Biochemist: An isoleucine in a target loop, with hydrophobic nanobody side chains gathered around it, stands out at this site. The target is a MORN repeat variant from Streptomyces: MASVPRIDIDDPDVDMDGAQRLLYRGRLFTGEVAEYQSGHLISLDEYTDGVPNGLSREWYQDGSPRSEGVARHGQSVGEWKEWYPNGVLRSRQFFDSTPASLRDEDTWDEDGVPLTTWRRDGGGAPL

The starting nanobody is: QVQLQESGGGLVQPGGSLRLSCAASGFRMSLFVMSWVRQAPGEGREWVSGINPNGELKDYADSVKGRFTIARDNVKNTLYLLMDSLKSDDTAVYYCAKGRVFMFNLRSTRRLSWGQGTQVTVSS

The two are predicted to dock like this:
Amino acid sequence: MASVPRIDIDDPDVDMDGAQRLLYRGRLFTGEVAEYQSGHLISLDEYTDGVPNGLSREWYQDGSPRSEGVARHGQSVGEWKEWYPNGVLRSRQFFDSTPASLRDEDTWDEDGVPLTTWRRDGGGAPL
Amino acid sequence: QVQLQESGGGLVQPGGSLRLSCAASGFRMSLFVMSWVRQAPGEGREWVSGINPNGELKDYADSVKGRFTIARDNVKNTLYLLMDSLKSDDTAVYYCAKGRVFMFNLRSTRRLSWGQGTQVTVSS
């Protein structure tokens, strides 16, 4: 079956319009947008009509995961995870989808020891 | 390869001013949110300021609002932080940081790529 198009963010035909939507060859882009560093894929994001929409992933240069989550209409939704280079979970965030806003956050140190916990409860103040 | 090189730090008296610069190479800065982040001795990194790709939206930490100004020159691929009315609490290493391929949240301190930093010391 057909694969989605993928473009390199550093391609000279990539541009941005006045509404911060991504263009490729003058048209709003739908597909995957990749970023490379020293030949290694470090970021891959799904776009619809020039706006982040779908899976969003990052890697360290050695290929280990750095972050993962989902965007809808340019905003983070649901669960977002970030890891240290050693593979230990660094943070977990959870975003409401309408409007996109942080609901929960947990962080850990490089040894997996909990550092911070934040929850948006019905009466609590955000961190 | 992506490189961020900060400069313009130094020793300054309280009430003084500094202009930090960050030369970016290996990517087109005009497509990314850019940020300044600082780290004081013995402390974690603190987000200072962020600016959207075209420079029309800027945001600042409460501790620096009214004193610091973020700016970008997308032709020169350079980010700036103009610091006025400096206080001893502003003493830190200041890092230029590149956001993800997109980012509407200017205050994010996560998923950033960092420079090597420039020292700012405010001392009488």

How do they meet?

Structural biologist: That isoleucine is target I9, met by binder L31 and F32 from CDR1 and V101 from CDR3. CDR3 also brings basic side chains to the target's acidic strands. Numbering runs sequentially along each chain, not by an antibody scheme. All structures and binding effects here are computed and would need experiments to confirm them.

Biochemist: Each round is compared with the incumbent, the best design so far. What does R28A do?

Structural biologist: It is predicted to weaken binding greatly. In CDR1, R28 hydrogen-bonds to the backbone of target I9, D11 and V14. Alanine cannot, and no reliable binding arrangement emerges. Arginine's guanidinium suits backbone carbonyls, so it probably anchors this loop.

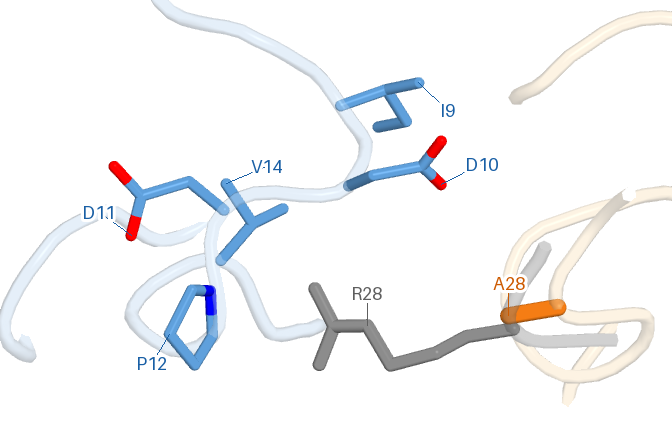
R28A is shown by target I9, D11 and V14, with the old side chain gray, the new one orange and target residues blue. These views use one predicted model apiece and draw its polar contacts as dashes; the text follows the consensus of the predictions, so the two can differ.

Biochemist: And R111K, in CDR3?

Structural biologist: Predicted affinity is about the same. Binder R111 lies against target E58, S67 and W80, whereas lysine makes a backbone hydrogen bond to target R66. Binder R110 now meets E58, perhaps compensating.

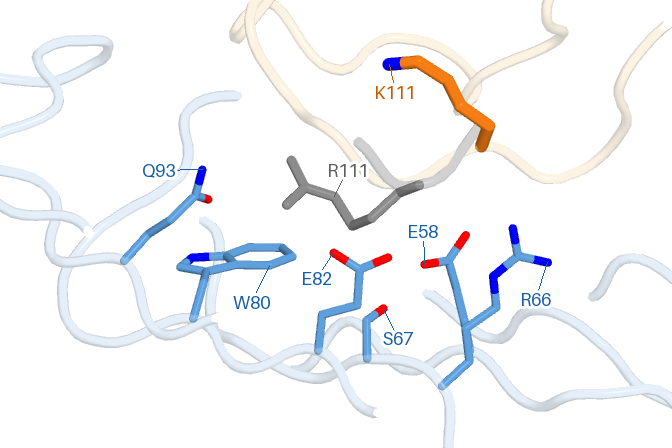
R111K is shown with target E58, R66, S67 and W80.

Biochemist: What about N54H+R111N?

Structural biologist: The pair scores about level with the incumbent. In CDR2, histidine keeps N54's contact with target Q20 and adds G18. Binder N111 only grazes target R66, and binder F32 loses target E35. The swaps could be neutral or could offset each other.

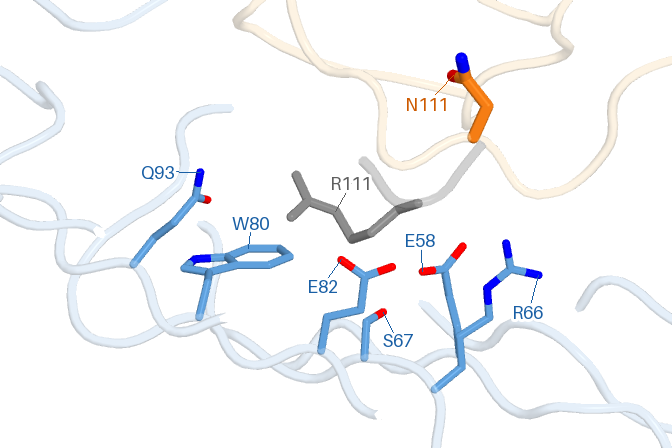
R111N is shown with target E58, R66 and W80.

Biochemist: How does F27K+R111N fare?

Structural biologist: It is a comparable predicted binder. CDR1's F27 only brushes target D10, while lysine forms salt bridges with target D10 and E35 and hydrogen-bonds to the Y36 backbone. Binder N111 again makes little contact. Even well-matched new charges bring this pair no net gain.

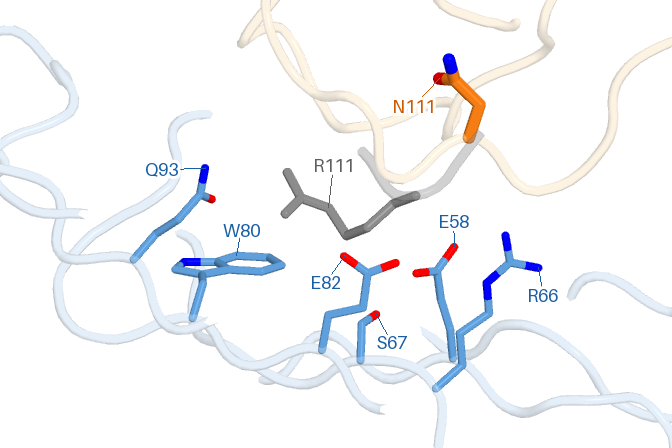
R111N appears beside target R66, S67 and Q93.

Biochemist: And K98H+R111W?

Structural biologist: Predicted binding hardly changes. At the base of CDR3, K98's salt bridge to target E35 becomes a histidine hydrogen bond, which may be an adequate substitute. Despite its large ring, binder W111 offers just a backbone hydrogen bond to target R66.

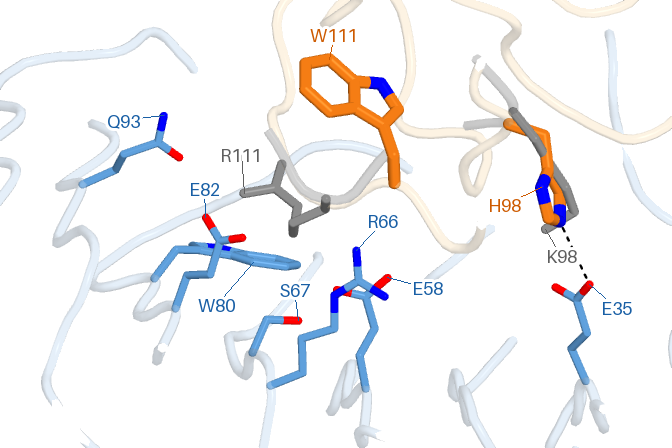
K98H+R111W is shown with target E35, E58, R66 and W80.

Biochemist: What happens with R100Y+F104L?

Structural biologist: This CDR3 pair underperforms in silico. Binder R100 forms salt bridges with target D45 and E58 and a hydrogen bond with S56; uncharged tyrosine merely skims I9, E35 and D45. Leucine keeps F104's contact with target G74 and adds Q75. I suspect the lost charge pairing, though this round alone cannot separate the swaps.

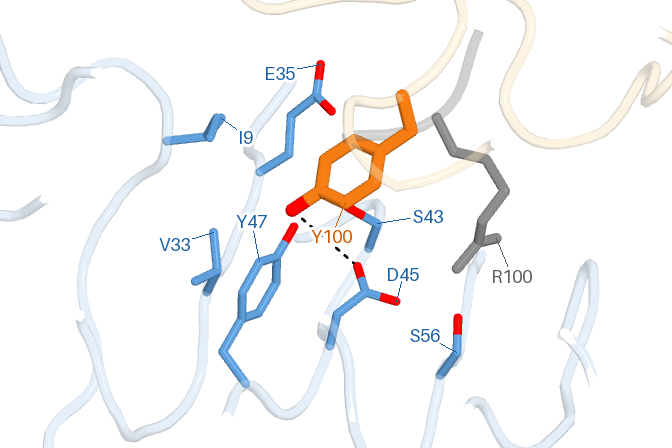
R100Y is shown with target I9, E35, D45 and S56.

Biochemist: What about F27Y+L31T, in CDR1?

Structural biologist: Predicted affinity is far lower. Binder L31 rests against target I9 and M16, while F27 has little contact. Smaller, more polar threonine may suit that hydrophobic patch poorly, but the variant has no dependable modelled placement, and either swap could be responsible.

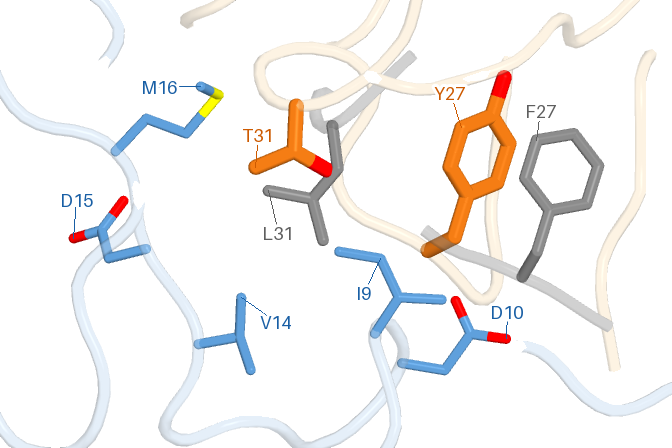
F27Y+L31T is shown with target I9, D10 and M16.

Biochemist: And G26P+R28Y?

Structural biologist: It scores far below the incumbent, and its docking is uncertain. Tyrosine cannot reproduce R28's hydrogen bonding to the target backbone, which fits the alanine result. Binder G26 scarcely meets target D10, but proline there could also distort CDR1.

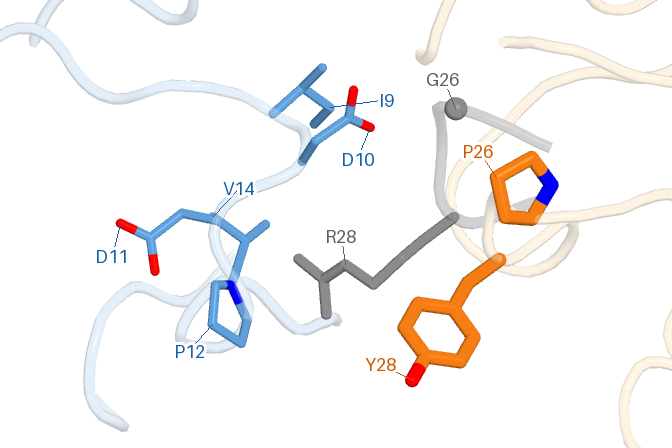
G26P+R28Y is shown with target I9, D10, D11 and V14.

Biochemist: What does F104L do alone?

Structural biologist: It leaves predicted affinity essentially unchanged, trading contact with target G74 for Q75. That points to R100Y as the costly half of the earlier pair.

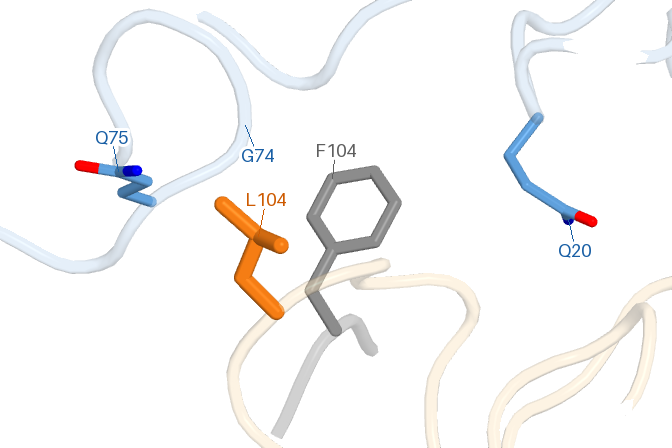
F104L is shown with target Q20, G74 and Q75.

Biochemist: And the same substitution in CDR1, F32L?

Structural biologist: That gives a poorer predicted binder. The F32 ring sits against target I9 and E35, while leucine keeps no lasting contact. It is still hydrophobic, but apparently lacks the reach or flat face needed here.

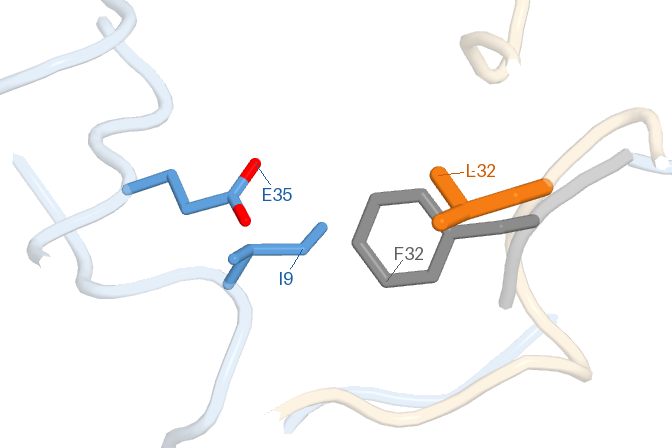
F32L is shown with target I9 and E35.

Biochemist: How about R111Y?

Structural biologist: It roughly ties the incumbent in silico. Like lysine and tryptophan, tyrosine exchanges arginine's packing for a backbone hydrogen bond to target R66. That bond needs no particular side chain, which may explain the tolerance.

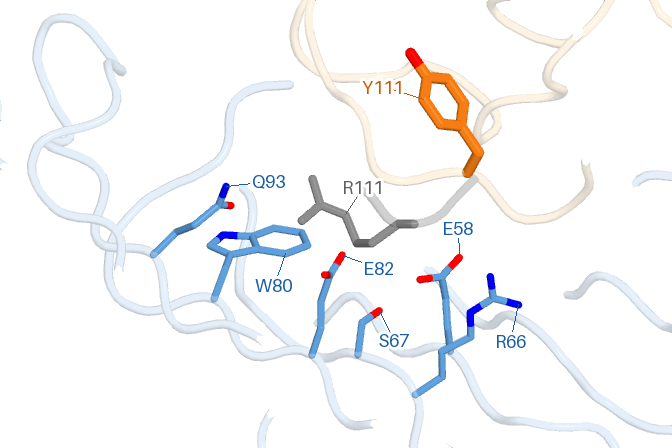
R111Y is shown with target E58, R66 and W80.

Biochemist: And F32L+R110T?

Structural biologist: Together they are predicted to weaken binding. In CDR3, R110 contacts target E82 and pairs with E105, but sits near the positive R90. Threonine hydrogen-bonds to E82, shedding both the repulsion and the salt bridge. Binder L32 again loses touch with the target, and R110T does not rescue it. The starting design remains the incumbent.

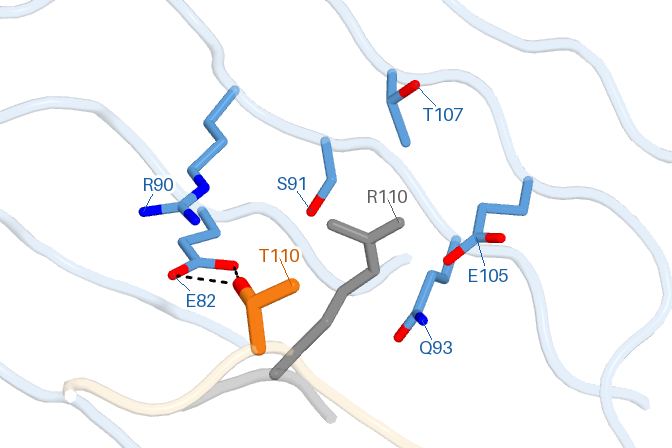
R110T is shown with target E82, R90 and E105.

Biochemist: What does S30R do?

Structural biologist: It is predicted to strengthen binding and becomes the incumbent. In CDR1, S30 has no persistent partner, whereas arginine forms a salt bridge with target D15. Its length and charge probably recruit an acid that serine cannot reach.

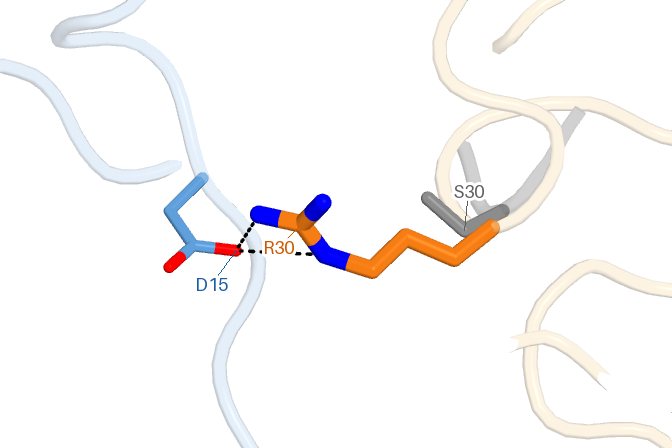
S30R is shown with target D15.

Biochemist: With S30R carried forward, what about V101P+R111G?

Structural biologist: The pair outperforms the incumbent in silico by a wide margin, and both swaps are kept. Proline retains V101's contact with target I9 and adds a backbone hydrogen bond to Y47. In the S30R design, binder R111 forms salt bridges with target E35 and E58; glycine gives these up and only grazes R66.

The nanobody shifts, and its F102 gains target I9 and M16 plus a backbone hydrogen bond to Q20, while leaving G74. Binder L31 loses target D15, and binder N54 loses Q20. Proline's rigidity and glycine's freedom may let CDR3 settle differently, but neither swap can take the credit alone.

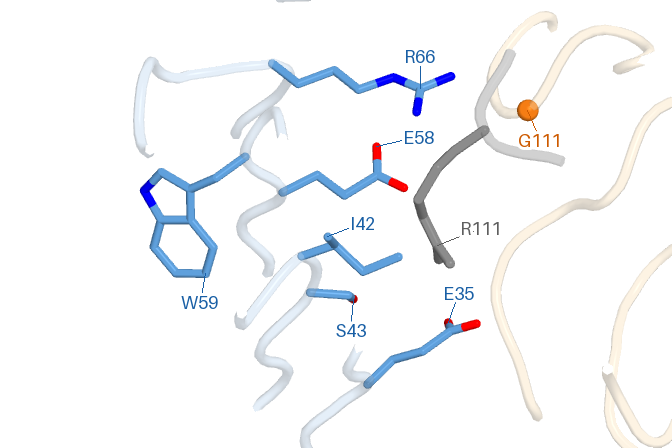
R111G is shown with target E35, E58 and R66.

Biochemist: And N105S on that design?

Structural biologist: It is a far poorer predicted binder, so the incumbent stays. In CDR3, N105 hydrogen-bonds through its backbone to target Q75, and also bonds to the backbone and side chain of target S76. Serine holds none of these. The nanobody shifts, its P101 losing target Y47 and its F102 losing I9 and M16. Asparagine's longer amide probably secures the wider loop arrangement.

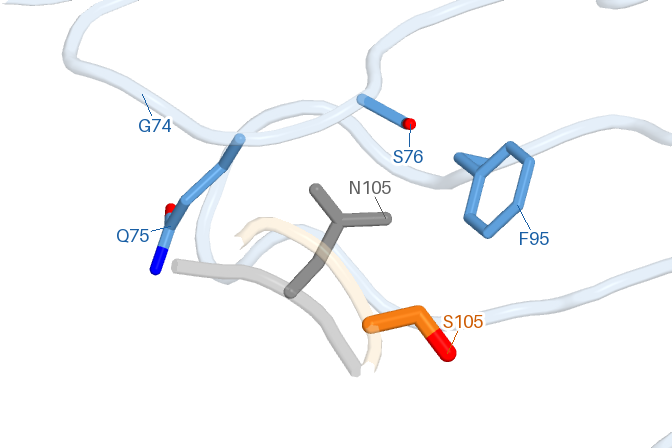
N105S is shown with target G74, Q75, S76 and F95.

Biochemist: Which design comes out best overall?

Structural biologist: S30R+V101P+R111G, with a confidently modelled interface and predicted binding far stronger than at the start: QVQLQESGGGLVQPGGSLRLSCAASGFRMRLFVMSWVRQAPGEGREWVSGINPNGELKDYADSVKGRFTIARDNVKNTLYLLMDSLKSDDTAVYYCAKGRPFMFNLRSTRGLSWGQGTQVTVSS

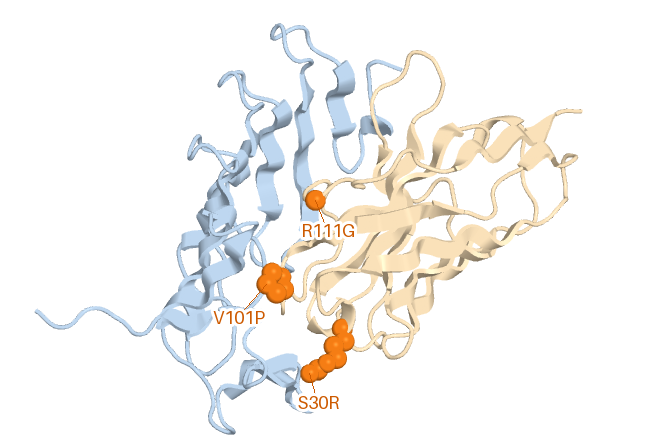
The whole complex shows the target in pale blue and the binder in pale orange, with the side chains changed by S30R+V101P+R111G as orange spheres.

Biochemist: So what does this target want from a binder?

Structural biologist: In CDR1, the predictions favor arginine at 28 for the target's backbone, arginine at 30 for target D15, and phenylalanine at 32 against target I9, probably with a hydrophobic 31 alongside. In CDR3, they favor P101 and G111 together, and asparagine at 105 for target Q75 and S76. That arrangement nests binder F102 among target I9, M16, L22, Y47 and P52, though no swap tests it directly.

They disfavor replacing binder R28 or shortening F32 or N105. Tyrosine at 100 also looks costly in the starting arrangement, although R100 ends up against target W80 rather than the acids. Binder 104 accepts leucine and 111 accepts varied side chains in the starting design, but that tolerance may not carry over once the interface shifts.